Substitutions in an antibody Fv against inositol-phosphate phosphatase

The target was inositol-phosphate phosphatase from Clavibacter michiganensis.

Target sequence: MNTGVPLSLALVGTGFSYDAETRMRQGRVVTDLLGEVRDIRRIGAASLDLCDVAAGRTDACFERGLKPWDHAAGALIAAEAGARVTGTGGGPASAELLIAAHPELARALEERLERPRA

Starting heavy chain (HC) and light chain (LC), each numbered sequentially: VH: EVKLVESGGGLVQPGGSLRLSCATSGFNLIFYYMAWVRQPPGKALEWLAFINNNDKRVTTDYSASVKGRFTISRDNSQSILYLQMNTLRAEDSATYYCARDSFYGRDGAYWGQGTLVTVSA VL: QVLMTQTPLSLPVSLGDQASISCRSSQSLVNDYGNTFLEWYLQKPGQSPKLLIYKVSNRASGVPDRFSGSGSGTDFTLKISRVEAEDLGVYYCFQDSFLPATFGGGTKLEIK

Here is the predicted structure of the unmutated complex.
Amino acid sequence: MNTGVPLSLALVGTGFSYDAETRMRQGRVVTDLLGEVRDIRRIGAASLDLCDVAAGRTDACFERGLKPWDHAAGALIAAEAGARVTGTGGGPASAELLIAAHPELARALEERLERPRA
Amino acid sequence: EVKLVESGGGLVQPGGSLRLSCATSGFNLIFYYMAWVRQPPGKALEWLAFINNNDKRVTTDYSASVKGRFTISRDNSQSILYLQMNTLRAEDSATYYCARDSFYGRDGAYWGQGTLVTVSA
Amino acid sequence: QVLMTQTPLSLPVSLGDQASISCRSSQSLVNDYGNTFLEWYLQKPGQSPKLLIYKVSNRASGVPDRFSGSGSGTDFTLKISRVEAEDLGVYYCFQDSFLPATFGGGTKLEIK
């Protein structure tokens, strides 16, 4: 897992909901992030996003709206690969939010996601 | 331990300039939104400016009272936040605080001790 | 610009009293992503402000549970269930949902 990577240099993985209204909001977030991070990756599976962070192929990933079994499985895979996975406020991952990154980058990414104007 | 230490305050004439510095330690500045807040003697706190946590797409904003006269900036490699204050007026006399923005409150909000600016002829 | 109006301006209390401070905004503080960044600070004499409450109702680390925040939209309240001497000072509400961010005018909590 990569350390010391600021938002501006981060390669960030994420996914999209099947719900069209939610996807529109997610697309708006991605539009903002594309000007602010190094690049975005979309792989299509939360477990693969987590493996990429653990392996250092990406610097962070985030997901919202994951089913309990999706984020529980991803957390297990991430722990076995030595990655760290958190949710809102640095607590346990949930449907509200899953982030995997070095703690400082995870905090910075979460703050950006909650304050889109910044 | 997170620390914020303001410096550069002092006595200045109207129309003059000052640059305030905020030395930060105990955290990596590049990951954090930072702000300046002032408090005239005996009066309420006034938010002045912020700078975001992204050096590729820097975003700043200012209160109407200082926009066009004050500039927030930072040097992430030196861990210093700045406030350039131009065209100073008597009403700019205040204690100036730098602050690390509070997010989720889990680390708490961090403020410096303040530096006093007095604008008088 | 969002105006933040605090009432009362001064709140004299006896120790052990319940205290309630109101903060009203000139517009809803729910931002475009559904978040409400409304905070409460306490500034004791000669000190820098300290965070008590963030995102309307969440206590900051180390803040006693006698402090509670509530409200939504444009109306917000800080309550102190049993005032202690260490609670005296000036309370500020603060919004960061919309730029420029703004403080309320302050409420001085003082002994009768």
């Amino acid at each position: 897992m990569n350390t010391g990577v600021p938002l501006s240099l981060a390669l960030v993985g994420t996914g999209f909901s099947y719900d069209a209204e939610t996807r529109m909001r997610q697309g708006r977030v991605v539009t903002d992030l594309l000007g602010e991070v190094r690049d975005i990756r979309r792989i299509g599976a939360a477990s693969l996003d987590l493996c990429d962070v653990a392996a250092g192929r990406t610097d962070a990933c985030f997901e919202r709206g994951l089913k309990p079994w999706d984020h529980a499985a991803g957390a297990l895979i991430a722990a076995e690969a030595g990655a760290r996975v958190t949710g809102t406020g640095g607590g346990p991952a949930s449907a509200e939010l899953l982030i995997a990154a070095h703690p400082e980058l995870a905090r910075a990414l979460e703050e950006r996601l909650e304050r889109p104007r910044a | 331990e997170v620390k914020l230490v303001e410096s550069g305050g002092g006595l200045v004439q109207p129309g003059g300039s000052l640059r305030l510095s905020c030395a930060t330690s105990g955290f990596n500045l590049i990951f954090y939104y930072m702000a300046w807040v002032r408090q005239p003697p005996g009066k309420a706190l006034e938010w002045l400016a912020f700078i975001n946590n992204n050096d590729k797409r820097v975003t700043t904003d200012y209160s109407a009272s200082v926009k066009g006269r004050f500039t927030i900036s930072r040097d992430n490699s030196q861990s210093i936040l700045y406030l350039q204050m131009n065209t100073l007026r008597a009403e700019d006399s205040a204690t100036y605080y730098c602050a690390r923005d509070s997010f989720y409150g889990r680390d708490g909000a961090y403020w410096g001790q303040g530096t006093l600016v007095t604008v008088s002829a | 610009q969002v105006l933040m109006t605090q009432t009362p301006l001064s709140l004299p209390v006896s120790l052990g009293d319940q205290a309630s401070i109101s903060c009203r905004s000139s517009q809803s503080l729910v931002n475009d992503y559904g978040n409400t960044f409304l905070e409460w600070y306490l500034q004791k004499p000669g000190q820098s402000p300290k965070l008590l409450i963030y995102k309307v109702s969440n206590r900051a680390s180390g803040v006693p549970d006698r402090f509670s925040g509530s409200g939504s939209g444009t109306d917000f309240t800080l309550k102190i269930s049993r005032v202690e001497a260490e609670d005296l000072g000036v309370y500020y509400c603060f919004q960061d949902s919309f730029l420029p961010a703004t403080f309320g005018g302050g409420t001085k909590l003082e002994i009768k």

All structures and changes in binding were computed predictions, not laboratory measurements.

1. Carrying HC Y32F, the binder was predicted to attach as firmly as the template, meaning the best design so far, which stayed unchanged. Either ring at this CDR-H1 position rested against target R107, suggesting that the tyrosine hydroxyl contributed little in this setting.

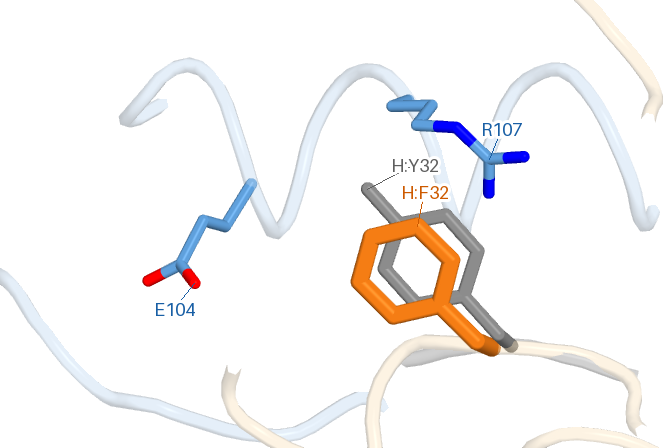
HC Y32F, with the old side chain in gray, the new one in orange, and target E104 and R107 in blue. Each close-up shows one of several predicted models, with close polar atoms joined by dashes; the text counts only contacts that most of the models share.

2. With HC D55T, HC R106P and LC L99T, modelled binding resembled that of the template, which was retained. HC T55 preserved the hydrogen bond to target S8, and LC T99 still met target R117. Proline in CDR-H3 gave up contact with target G89 but removed a positive charge near target R107, so loss and relief may have cancelled.

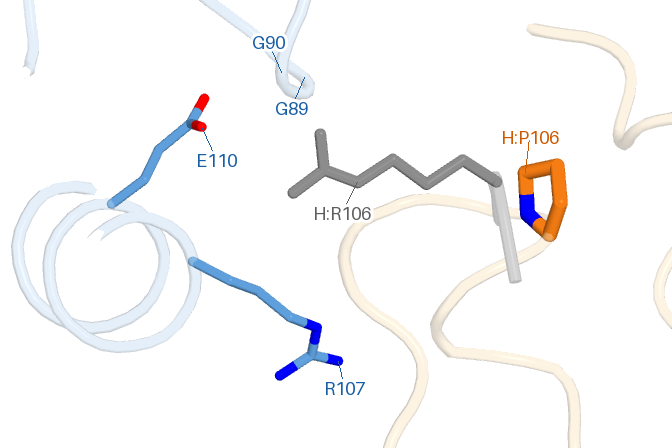
HC R106P beside target G89, R107 and E110.

3. With HC F31N, F103E and D107Y, the binder ranked far below the template in predicted binding and was discarded. HC F31 had nestled among target V5, P6, E104, L105 and A108, while HC F103 lay along target E110, E111 and E114. The variant could not be placed reliably. Lost hydrophobic packing and a carboxylate facing glutamates were plausible causes, though neither was isolated.

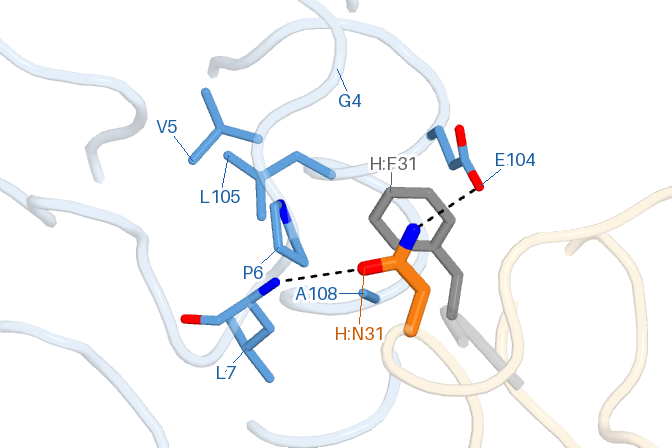
HC F31N among target V5, P6, E104, L105 and A108.

4. According to the prediction, the HC N28D variant bound worse than the template, and it was dropped. The backbone hydrogen bond from this CDR-H1 residue to target E104 disappeared, and the new aspartate sat near that glutamate, probably repelling it.

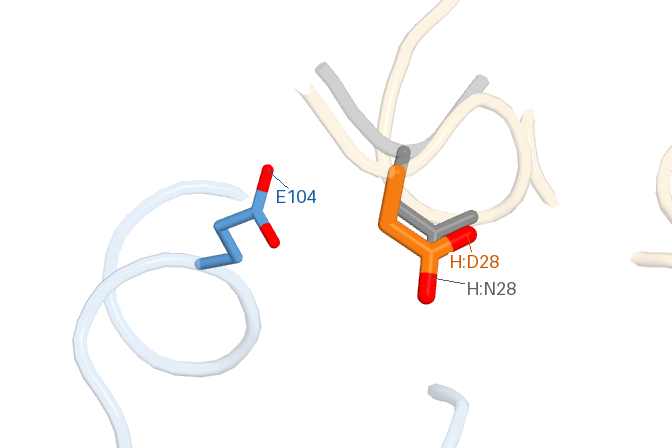
HC N28D beside target E104.

5. With HC Y104F present, the binder's hold was expected to stay the same, so the template stood. The CDR-H3 ring lost its hydrogen bond to target E110 but lay against target T88, G89 and E110. Packing apparently mattered more than the hydroxyl.

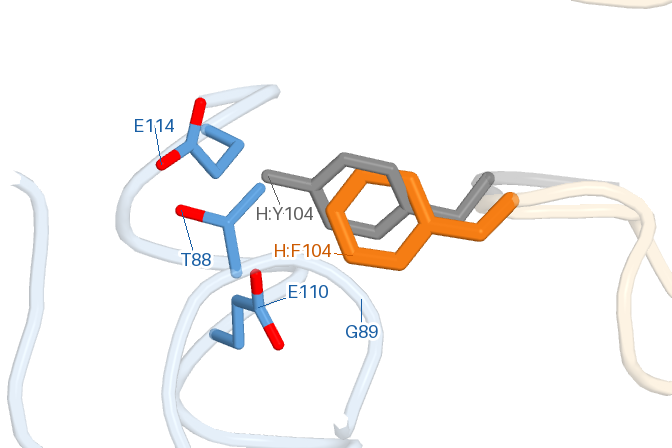
HC Y104F with target T88, G89 and E110.

6. Introducing HC F31K sharply lowered predicted binding, and the substitution was rejected. No dependable model of the complex emerged. Phenylalanine had covered the largely nonpolar patch around target V5, P6, L105 and A108, where a flexible, charged lysine would presumably pack poorly and be costly to bury.

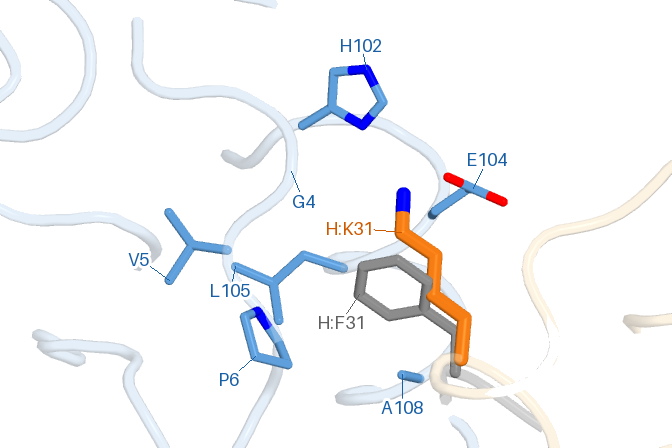
HC F31K laid onto the template's pose, with target V5, P6, E104, L105 and A108.

7. Carrying HC F27R, D55K and K56N, the binder was predicted to attach far less firmly and was set aside. In CDR-H2, HC D55 had hydrogen-bonded to target S8 and HC K56 to the backbone of target V37, whereas HC F27 had only grazed target E104. The variant's position was uncertain. Disrupting those bonds, or the shape of CDR-H1, could have been responsible.

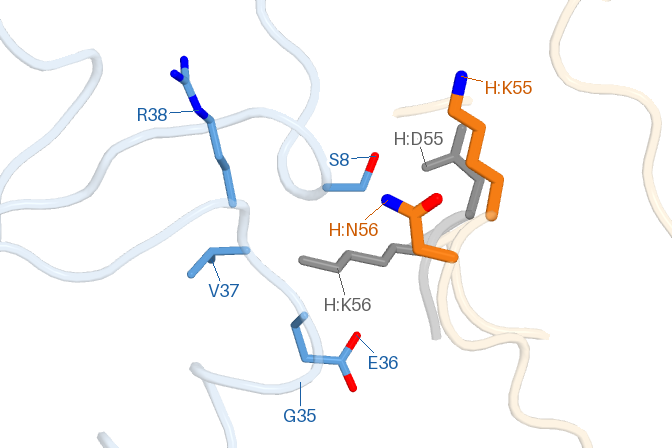
HC D55K and K56N near target S8, E36 and V37.

8. With HC N28Y, HC Y33H and LC D96E, computed binding was about level with the template, which remained in place. HC H33 gained a hydrogen bond to target E111, while LC E96 kept the salt bridge to target R115 but lost target R117. HC Y28 gave up the bond to target E104, hinting that charge had been the trouble in variant 4, although gains elsewhere could have hidden a cost here.

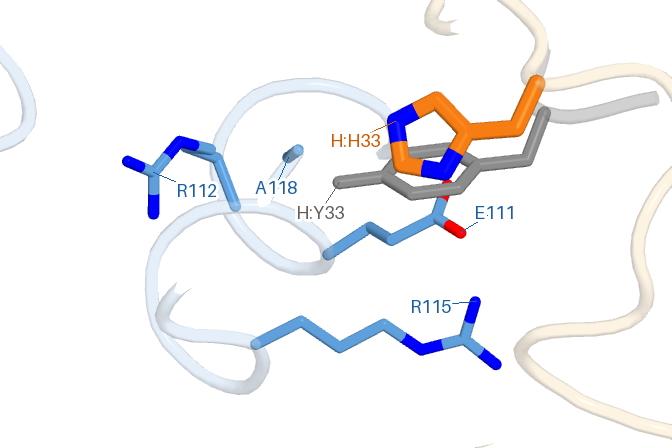
HC Y33H with target E111, R115 and A118.

9. With LC L99T alone, the binder ranked above the template in predicted binding and replaced it. The smaller CDR-L3 residue only brushed target R117, which hardly explained the gain. New hydrogen bonds elsewhere, from HC N53, HC D101 and LC N35 to target A108, R107 and E114 respectively, suggested a subtle resettling of the interface. The accompanying substitutions in variant 2 may have masked this benefit.

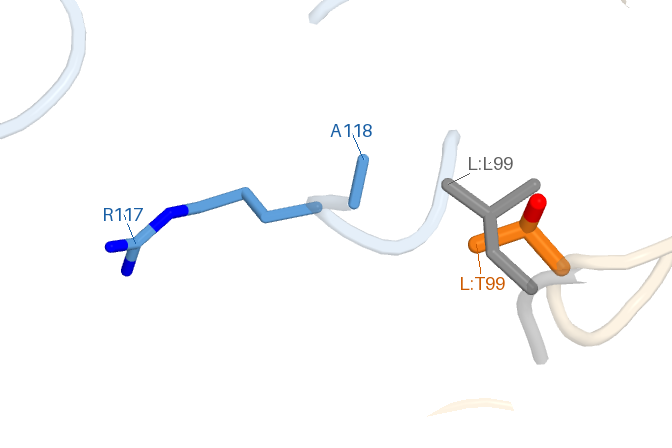
LC L99T beside target R117 and A118.

10. According to the prediction, the LC N35Y variant bound much like the template, and it was not adopted. This CDR-L1 position exchanged a hydrogen bond to target E114 for packing against the same residue, apparently an even trade.

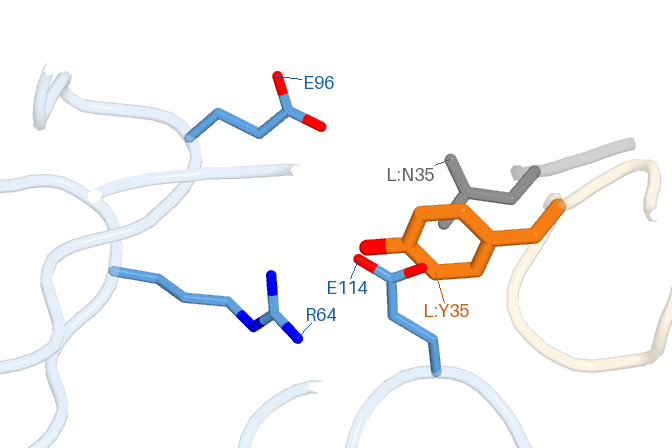
LC N35Y with target R64, E96 and E114.

11. With HC N53K, LC N35Y and LC F37E present, the binder's hold was expected to loosen, and none was kept. HC K53 formed a salt bridge with target E111, as did LC E37 with target R115. However, LC E37 also approached the negative target E114, and CDR-H2 lost contacts with target E36 and V37. These costs seemingly outweighed the new charge pairs.

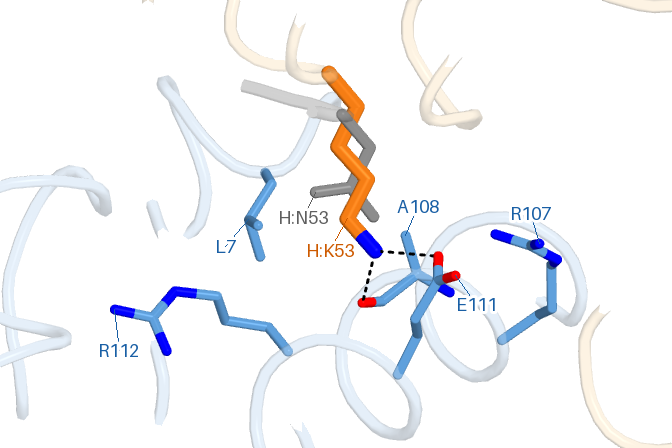
HC N53K near target A108, E111 and R112.

12. Introducing HC D55P, HC V58P and LC F98Y greatly lowered computed binding, leaving the template unchanged. Of the original residues, only HC D55 had made a consistent contact, its hydrogen bond to target S8. No trustworthy arrangement was found for the variant. Proline restricts the backbone and may have distorted CDR-H2, but the substitutions were not tested separately.

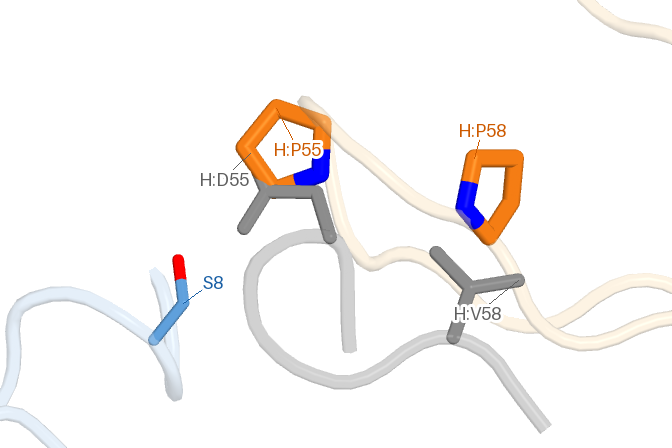
HC D55P and V58P with target S8.

13. Carrying LC F37E alone, the binder was predicted to attach less firmly, so phenylalanine stayed. A ring resting on target E114 became a carboxylate close to it, this time touching target R115 without a salt bridge. Lost packing and repulsion probably accounted for the decline, and may also have contributed in variant 11.

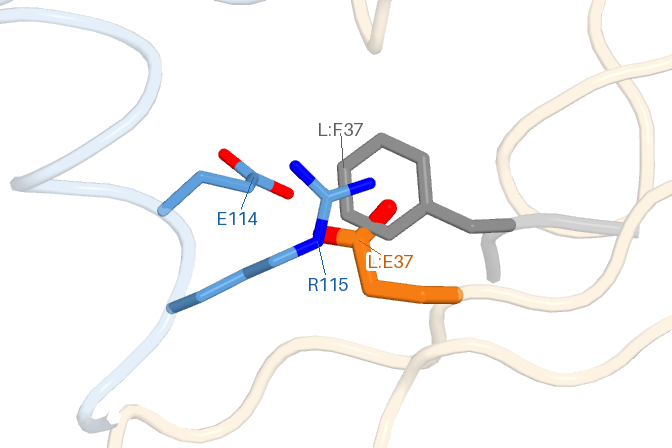
LC F37E beside target E114 and R115.

14. With HC Y33S, the binder was modelled to bind better and became the template. Tyrosine had leaned on target E111 and R115, whereas serine hydrogen-bonded to target E111. HC N53 also gained a bond to that glutamate, and HC Y32 to target E104. Histidine had made a similar bond in variant 8 without net benefit, so serine's small size may have helped its neighbours settle.

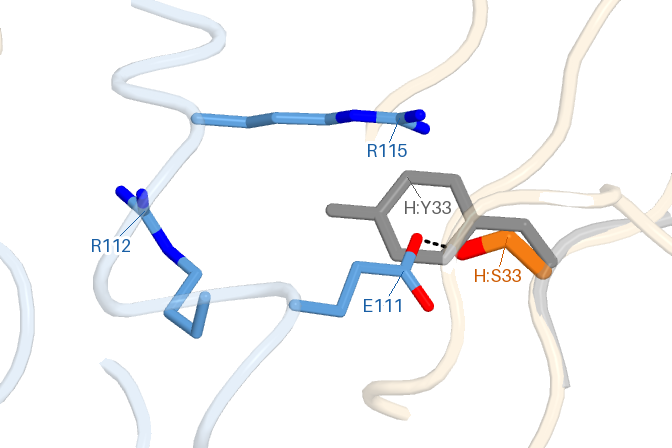
HC Y33S with target E111, R112 and R115.

15. With HC F50E, HC F103L and LC Y33R, the binder ranked above the template in predicted binding, and all three were kept. HC E50 replaced ring packing on target R117 with a salt bridge, and LC R33 turned a hydrogen bond to target D32 into a salt bridge. HC L103 retained most of the earlier packing, while LC K55 lost its pairing with target E114. Complementary charges plausibly drove the gain, though no single substitution could be credited.

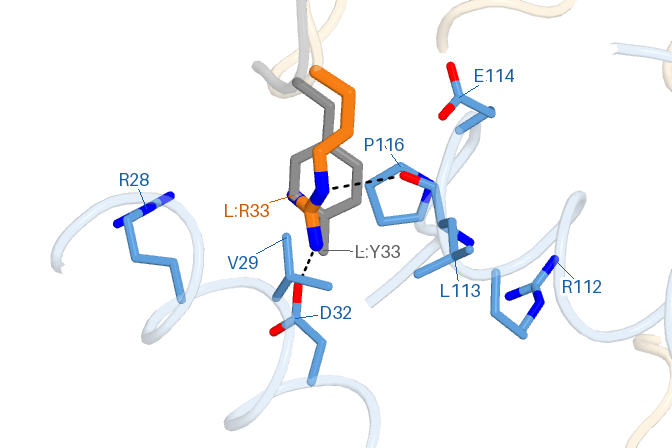
LC Y33R among target V29, D32, L113, E114 and P116.

The best design was variant 15, which combined HC Y33S, F50E and F103L with LC Y33R and L99T and was predicted to bind far better than the starting Fv.

Final sequences: VH: EVKLVESGGGLVQPGGSLRLSCATSGFNLIFYSMAWVRQPPGKALEWLAEINNNDKRVTTDYSASVKGRFTISRDNSQSILYLQMNTLRAEDSATYYCARDSLYGRDGAYWGQGTLVTVSA VL: QVLMTQTPLSLPVSLGDQASISCRSSQSLVNDRGNTFLEWYLQKPGQSPKLLIYKVSNRASGVPDRFSGSGSGTDFTLKISRVEAEDLGVYYCFQDSFTPATFGGGTKLEIK

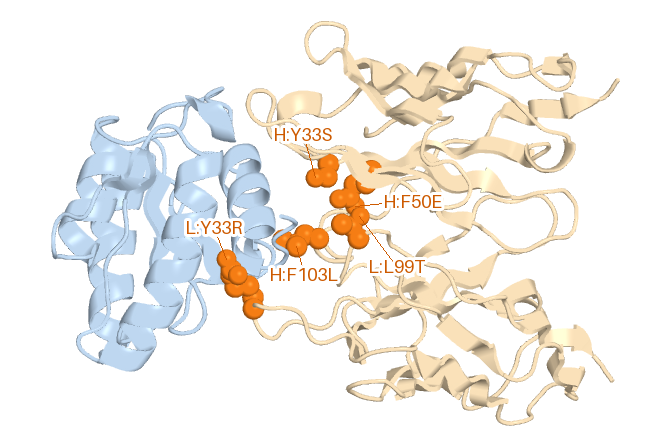
The final complex, with the target in pale blue, the binder in pale orange, and side chains differing from the start as orange spheres.

Overall, the predictions favored a binder that covered the target's nonpolar patch and matched the charges along its C-terminal helix and tail. They favored phenylalanine at HC 31 against target V5, P6, L105 and A108, phenylalanine at LC 37 against target E114, a small hydrogen-bonding residue at HC 33 facing target E111, and threonine over leucine at LC 99. Either tyrosine or phenylalanine served at HC 32 and HC 104.

As a group, an acid at HC 50 facing target R117, a base at LC 33 facing target D32 and leucine at HC 103 were also favored, with LC D96 still pairing with target R115 and R117. The predictions argued against lysine at HC 31, acids at HC 28 or LC 37 beside target glutamates and, less certainly, prolines or rearranged charges in CDR-H2.